# Nanobody variants against 4a-hydroxytetrahydrobiopterin dehydratase

The target is 4a-hydroxytetrahydrobiopterin dehydratase from Spermatophyta.

Target sequence: MADLTSKKCVPCDSKDIRPMSEQSANELLAQVQGWNLLSEGGVMKLHRSCKVKSFTKGLEFFQLVADVAEAEGHHPDLHLVGWNNVKIDIWTHSVGGLTENDFILAAKINSLHVEHLLRRKAVA

Starting nanobody, numbered sequentially along the chain: EVQLVESGGGLVQPGRSLTLSCAASGFTSDLNNAGWYRQAPGKQRELVAAIYILTASYADSVKGRFTISRDNAKNSIYLQMNSLRPEDTALYYCAANELTEGGRFYWGQGTQVTVSS

Predicted structure:
């Protein structure tokens, strides 16, 4: 299976492009630890949530995520709510669902050096 | 073979500066995603600075004193450490991602920084 972090997001001009099937999305999900599939209003999205150490650390985290998104030309929905709760949703608006670009972005976000910004999760 | 080699550590007096270097070889892509970590005796390894492309982020304990930078022409990552304190004494490691391995972190062997009068 090709490594997602080695790929580059491509422009997704929507006229002939279809959203990914749930089966295809589940196959790619194994490559993006910590992400889940979420369906909202018939739109399938990649979803990740975590806690940050503080509100300003959340903004720092989002700046790093923004740099990934700008480099790829593919952008997530970013939510910082309740001062330290981060939710990131990734989907392709032009097709109303998931494309490989969404998984590429998720994998590259996972590769960021961010332990100093996030609260630790319990192991096991 | 991916390798990271740190250099520039040493013994320095408090308030002085050091520059650490991390030379990379065997990476298939630019060093866009890297960090500096440190481990003092009896403590867990901690991130002190991270960089993605041009955005840097720092641990609170070093913010304003340390600067991470990247030179892709030299395949190197740097840590400028100013106003050094005894609590900065640690073994410093460079870490960087090999994108073809799912963002897997590769680590150098470390360079010792000792801040003491």
């Amino acid at each position: 299976m090709a490594d997602l972090t080695s790929k580059k997001c491509v422009p997704c001009d929507s006229k002939d492009i279809r959203p990914m099937s749930e089966q295809s999305a589940n196959e790619l999900l194994a490559q993006v630890q910590g992400w889940n599939l979420l369906s909202e209003g018939g739109v399938m999205k990649l979803h990740r949530s975590c806690k940050v150490k503080s509100f300003t650390k959340g903004l720092e985290f989002f700046q790093l995520v923004a740099d990934v998104a700008e480099a790829e030309g593919h952008h997530p929905d970013l939510h910082l709510v309740g001062w330290n709760n981060v939710k990131i949703d990734i989907w392709t608006h032009s097709v109303g669902g998931l494309t490989e670009n969404d998984f590429i972005l998720a994998a590259k976000i996972n590769s960021l050096h961010v332990e100093h910004l996030l609260r630790r999760k319990a192991v096991a | 073979e991916v390798q990271l080699v740190e250099s520039g550590g040493g013994l320095v007096q408090p308030g002085r500066s050091l520059t650490l270097s991390c030379a990379a070889s065997g990476f298939t892509s630019d060093l866009n995603n890297a960090g500096w970590y440190r481990q003092a005796p009896g403590k867990q390894r901690e991130l002190v600075a991270a960089i993605y492309i041009l955005t840097a982020s720092y641990a609170d304990s070093v913010k304003g004193r340390f600067t991470i930078s990247r030179d892709n022409a030299k395949n190197s990552i740097y840590l400028q450490m100013n106003s050094l304190r005894p609590e900065d004494t640690a073994l410093y490691y460079c870490a960087a991602n090999e994108l073809t391995e799912g963002g897997r972190f590769y680590w150098g062997q470390g360079t010792q920084v000792t801040v003491s009068s």

All structures and outcomes here are computed predictions, and nothing is measured in a laboratory.

1. What do the binder replacements S57L, L99K and F105Q do to the starting design, which is the first reference? Result: The variant scores far below the reference. In the reference, binder S57 in CDR2 hydrogen-bonds to target E60 and H116, while in CDR3, L99 rests against target T5 and F105 against target H113. Leucine cannot make the serine's side-chain bonds, and the other two replacements put polar groups where hydrophobic ones sit. Any of these could matter, but the variant has no reliable predicted placement to inspect.

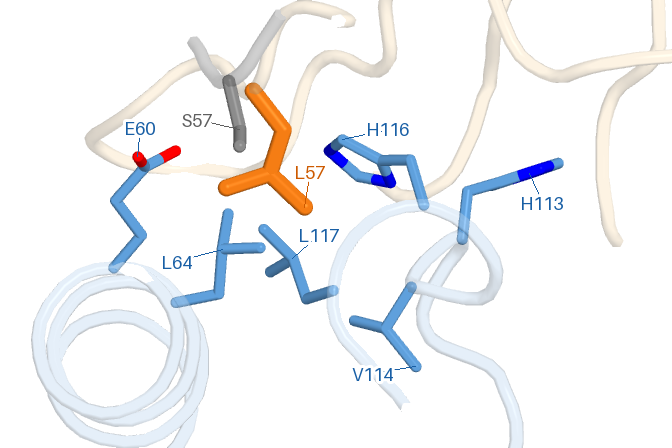
Binder S57L overlaid on the reference pose near target E60, L64 and H116, with the old side chain gray, the new one orange and target residues blue. Dashes in these pictures mark polar contacts in a single prediction; the text counts only contacts that most of the models share.

2. How does the binder fare with A50S in CDR2 and E101Q in CDR3? Result: It scores above the reference and becomes the new one. Binder A50 lies against target H113, and serine keeps that contact while adding a hydrogen bond to the H113 backbone. Binder E101 has no steady partner, and Q101 only grazes target D3. The added bond, gained with little extra bulk, is a plausible cause, although removing a negative charge near D3 may also help.

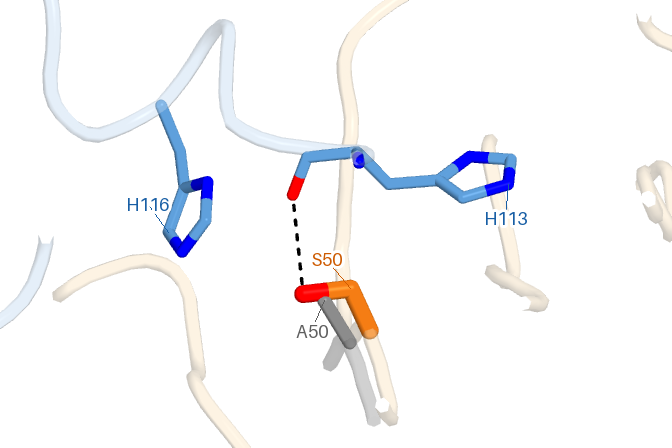
Binder A50S with target H113 and H116.

3. What follows from N97T, Q101A and F105E, all in CDR3? Result: This variant scores below the reference. Binder N97 hydrogen-bonds to target H113 and the backbone of target S111, whereas the shorter threonine hardly reaches either here. Binder A101 gives up a faint contact with target D3, and E105 stays against target H113 but loses the phenylalanine's contact with S111. The looser hold on these two residues probably outweighs a new backbone hydrogen bond from binder G102 to target T5.

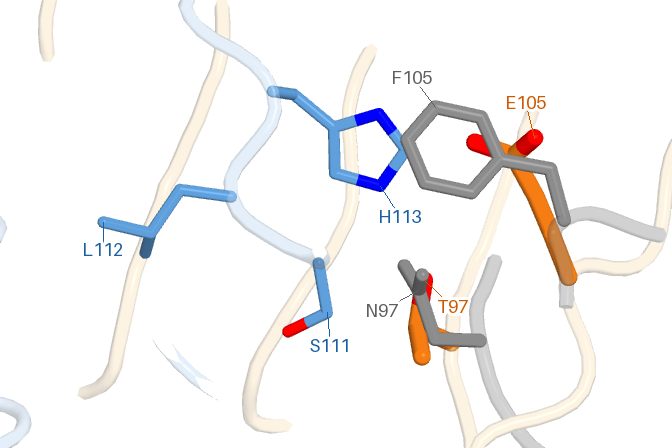
Binder F105E and N97T with target S111, L112 and H113.

4. What happens when G35A in CDR1 is paired with N97M? Result: The pair scores far below the reference. Binder G35 sits at the edge of contact with target H113, so even a methyl group might crowd that spot. Methionine lacks the amide through which binder N97 bonds to target S111 and H113. Both explanations are inferences, since the variant cannot be placed on the target with confidence.

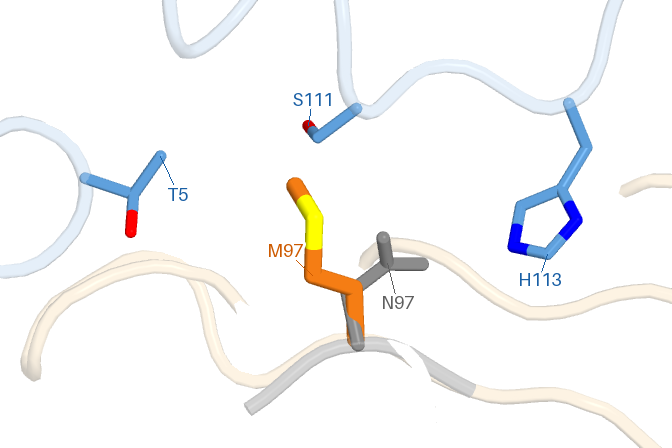
Binder N97M overlaid on the reference pose, with target T5, S111 and H113.

5. How do N33T in CDR1 and N97L compare with the reference? Result: Together they score far below it. Both binder asparagines hydrogen-bond to the backbone of target S111, with N33 also bonding to its side chain and N97 to target H113. Leucine is close to asparagine in size but has no polar group, and threonine has a shorter reach. No dependable complex is predicted, so damage to this polar network is a likely reason but remains unseen.

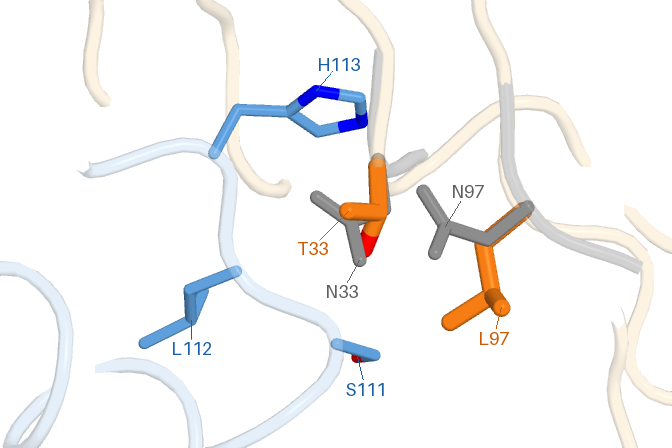
Binder N33T and N97L overlaid on the reference pose, with target S111, L112 and H113.

6. What is the effect of G102Y and F105Q in CDR3? Result: The variant scores about level with the reference, which is kept. Binder Y102 retains the backbone hydrogen bond to target D3 and adds side-chain contact, while binder G103 gains a backbone bond to D3. Binder Q105 still meets target H113 but leaves S111, and binder N97 loses its bond to the S111 backbone. The gains and losses may cancel, or each may count for little.

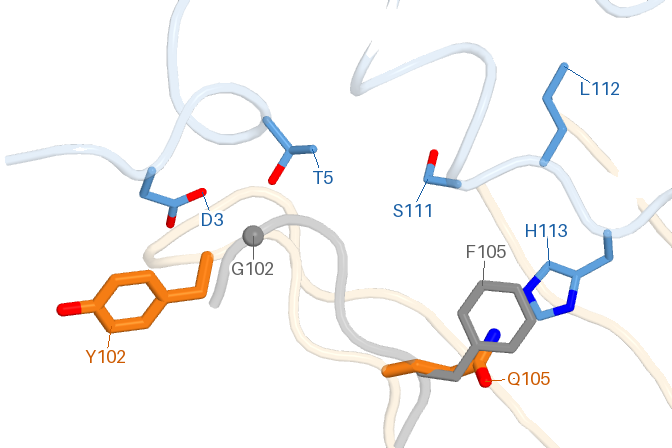
Binder G102Y and F105Q with target D3, T5, S111 and H113.

7. Where do S57T, T100P and F105E leave the binder? Result: They leave it scoring far below the reference, with no trustworthy pose. Threonine keeps the hydroxyl that binder S57 offers target E60 and H116, but its extra methyl may fit poorly. Binder T100 only brushes target D3 and S6, yet proline could reshape CDR3. Glutamate at binder position 105 removes the ring lying against target S111 and H113. The three effects cannot be separated.

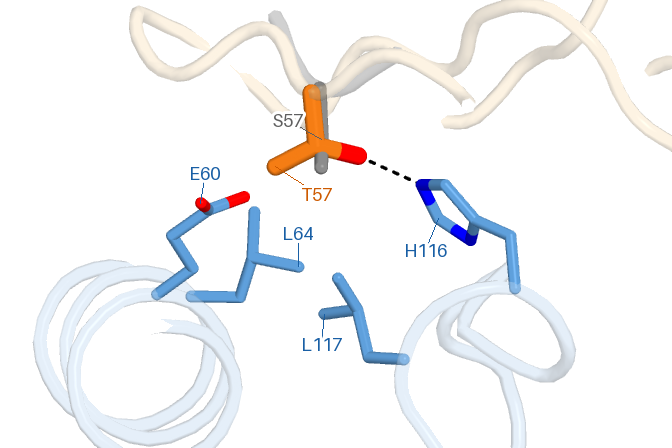
Binder S57T with target E60, L64, H116 and L117.

8. What comes of N33V, T55Y and L99Y, one replacement in each CDR? Result: The combination scores far below the reference. Valine cannot reproduce the side-chain hydrogen bonds from binder N33 to target S111. Binder T55 touches target L64 and bonds to D67, and binder L99 fits against target T5, so a large tyrosine may be hard to accommodate at either site. The variant's placement is too uncertain to confirm this.

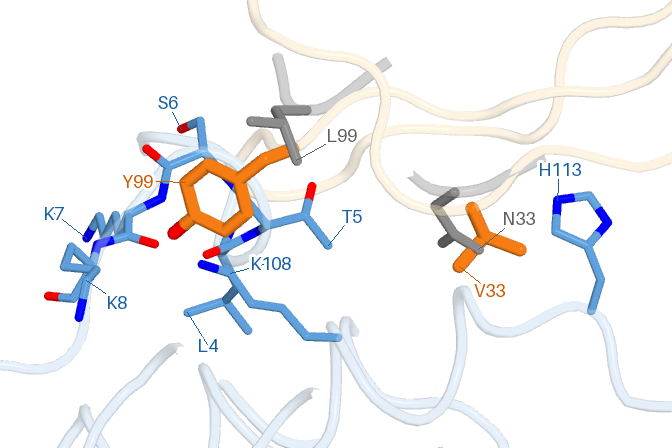
Binder L99Y and N33V overlaid on the reference pose, with target residues including T5, S6, K108 and H113.

9. How does a variant carrying S57N, G102Y and F105T perform? Result: It scores far below the reference and has no convincing predicted pose. G102Y also appears in variant 6 without a net cost, which points suspicion toward the other two replacements. Asparagine may be too long for the place binder S57 occupies beside target E60 and H116, and threonine at binder position 105 offers target H113 much less surface than phenylalanine.

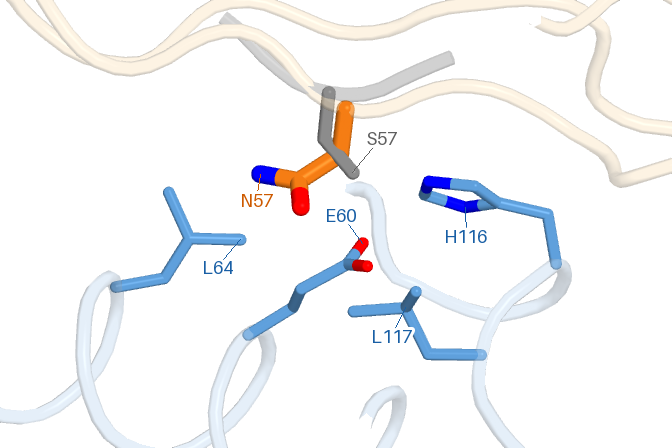
Binder S57N with target E60, L64, H116 and L117.

10. What do D30N in CDR1 and T100S and F105R in CDR3 bring? Result: The variant scores above the reference, and all three replacements carry forward. Binder R105 keeps the contact with target H113 and adds hydrogen bonds to the backbones of target S111 and L112, although binder N97 loses its own bond to S111. Arginine suits such a site, with a long stem for packing and a tip that donates bonds to carbonyls. It is the likeliest contributor, though not tested alone: binder position 30 still has no steady partner, and position 100 still only skims target D3 and S6.

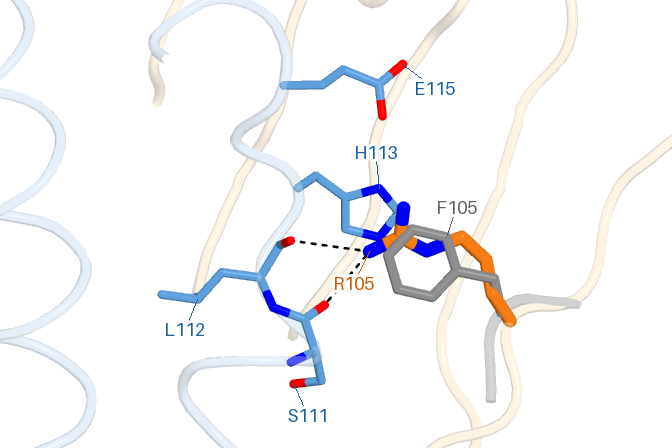
Binder F105R with target S111, L112, H113 and E115.

11. What happens with S50A, N97T and S100K? Result: The design scores below the reference. Alanine removes the hydrogen bond from binder S50 to the backbone of target H113. Binder T97 bonds to H113 and picks up the backbone of target S111, which binder R105 lets go. Binder K100 now leans on target S6, and binder N33 gains a backbone bond to H113. These additions apparently do not make up for the bonds lost.

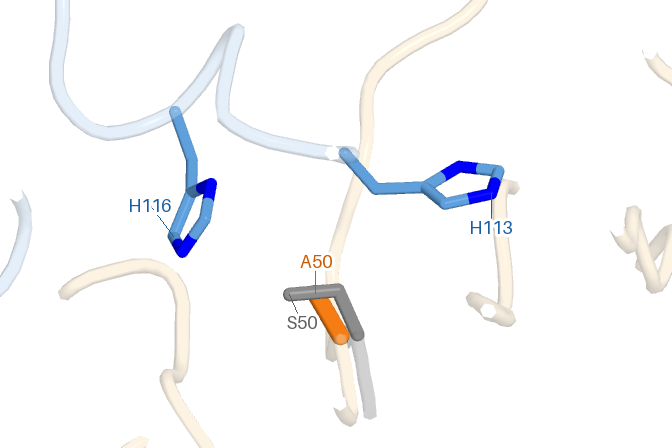
Binder S50A with target H113 and H116.

12. What does L54R in CDR2 do on its own? Result: It scores above the reference and takes its place. Neither leucine nor arginine at this binder position makes steady contact with the target. The gain belongs to this single replacement, but the contacts do not explain it.

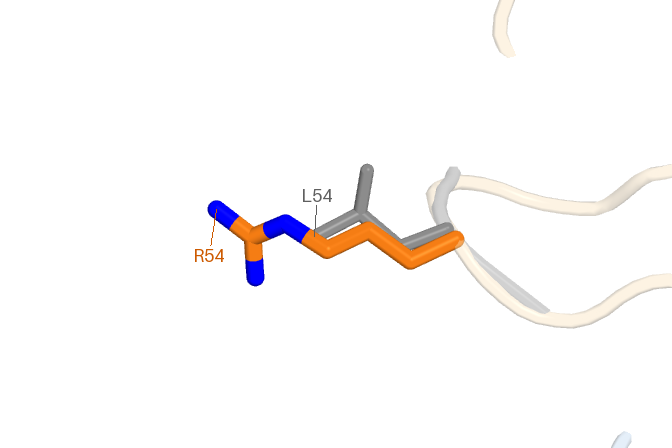
Binder L54R, with no target residue near enough to be drawn.

13. How does the binder respond to A34L in CDR1 with S50R and I53F in CDR2? Result: This variant scores far below the reference. Binder S50 sits directly against target H113, A34 lightly touches the same residue, and I53 just reaches target A71. Every replacement adds bulk, and S50R also removes the hydroxyl that bonds to the H113 backbone. Crowding is a reasonable guess, as no reliable complex emerges.

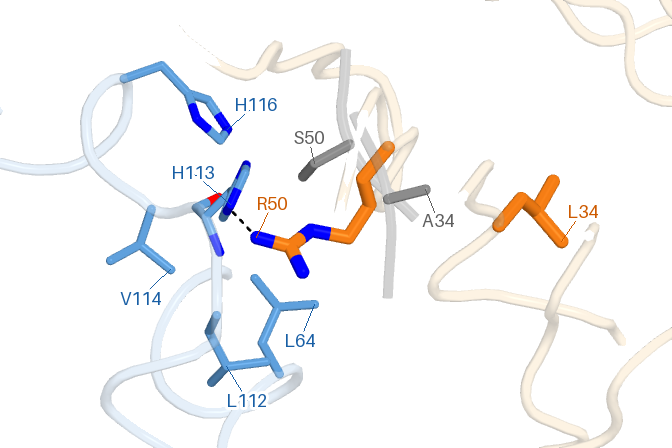
Binder S50R and A34L with target L64, L112, H113, V114 and H116.

14. What is the outcome of G35L with L99N? Result: The two score far below the reference, and the binding pose is unresolved. As in variant 4, a side chain appears at binder position 35, close to target H113, where there may be little room. Binder L99 packs against target T5 and makes backbone hydrogen bonds to T5 and S6. Asparagine could keep those bonds in principle, but offers less hydrophobic surface.

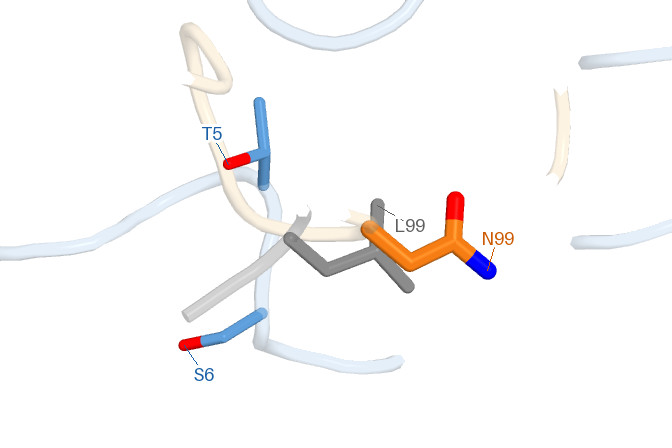
Binder L99N overlaid on the reference pose, with target T5 and S6.

15. How do S50A and N97T fare without a replacement at position 100? Result: The variant scores below the reference. As in variant 11, binder position 50 loses its bond to the backbone of target H113, and binder T97 gains a bond to the backbone of target S111 while R105 loses one. The drop therefore does not require S100K. Taken with variant 2, this supports a role for the serine hydroxyl, although N97T may share responsibility.

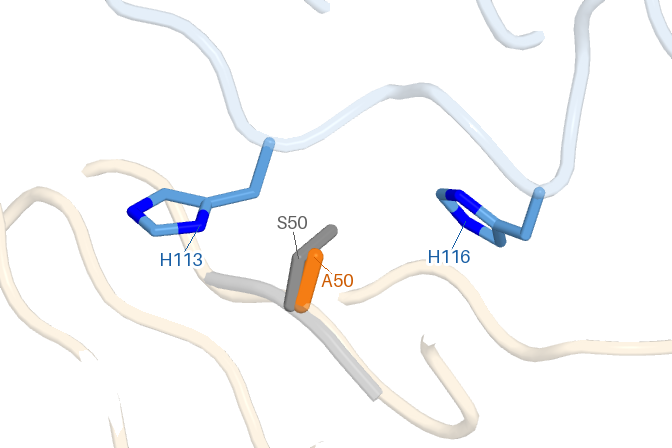
Binder S50A beside target H113 and H116.

16. What do T55L and R105Q do together? Result: They score far below the reference. Binder L55 rests against target Q63 and L64 but loses the threonine's hydrogen bond to target D67. Binder Q105 still touches target H113 but lacks the arginine's bonds to the S111 and L112 backbones. Packing survives at both sites, which suggests that the missing polar contacts cause the drop.

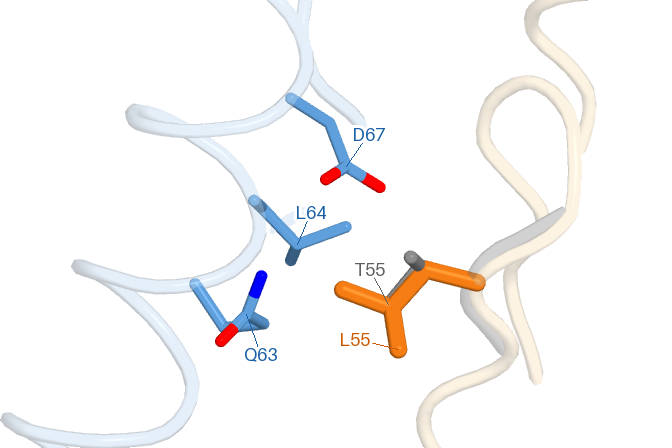
Binder T55L with target Q63, L64 and D67.

The best design overall is variant 12, which carries D30N, A50S, L54R, T100S, E101Q and F105R. It scores far above the starting design, and its interface is predicted with moderate confidence.

Final sequence: EVQLVESGGGLVQPGRSLTLSCAASGFTSNLNNAGWYRQAPGKQRELVASIYIRTASYADSVKGRFTISRDNAKNSIYLQMNSLRPEDTALYYCAANELSQGGRRYWGQGTQVTVSS

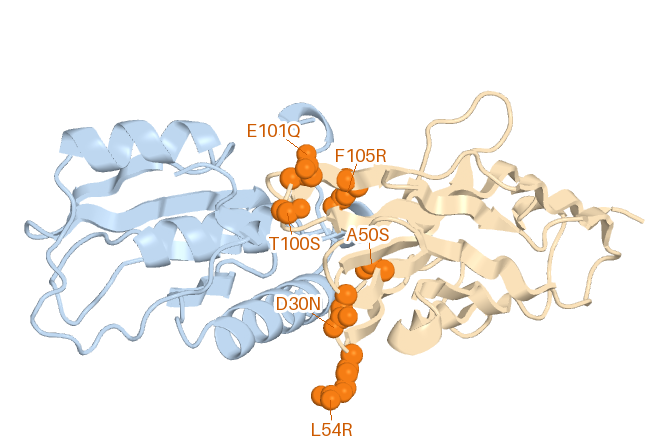
The whole final complex, with the target pale blue, the binder pale orange and side chains that differ from the start as orange spheres.

The predictions favor a binder that surrounds target H113 and hydrogen-bonds to the backbone from S111 to H113. On the binder, that means a small hydroxyl side chain at 50, asparagines at 33 and 97, and a long hydrogen-bond donor such as arginine at 105. Framework residues Y37 and L47 and CDR2 residue Y52 pack around this stretch, though no variant tests them.

Along the target helix that bears E60 and D67, the predictions favor the binder's short, polar S57 and T55. Near target D3, T5 and S6, they favor leucine at binder position 99 and a CDR3 backbone able to form hydrogen bonds. Arginine is preferred to leucine at binder position 54, for no visible reason.

The predictions discourage extra bulk at binder positions 34, 35, 50 and 57, and hydrophobic side chains in place of the hydrogen-bonding ones at 33, 55, 57 and 97. These cautions come from combined replacements, so they are firmer as a pattern than for any single position.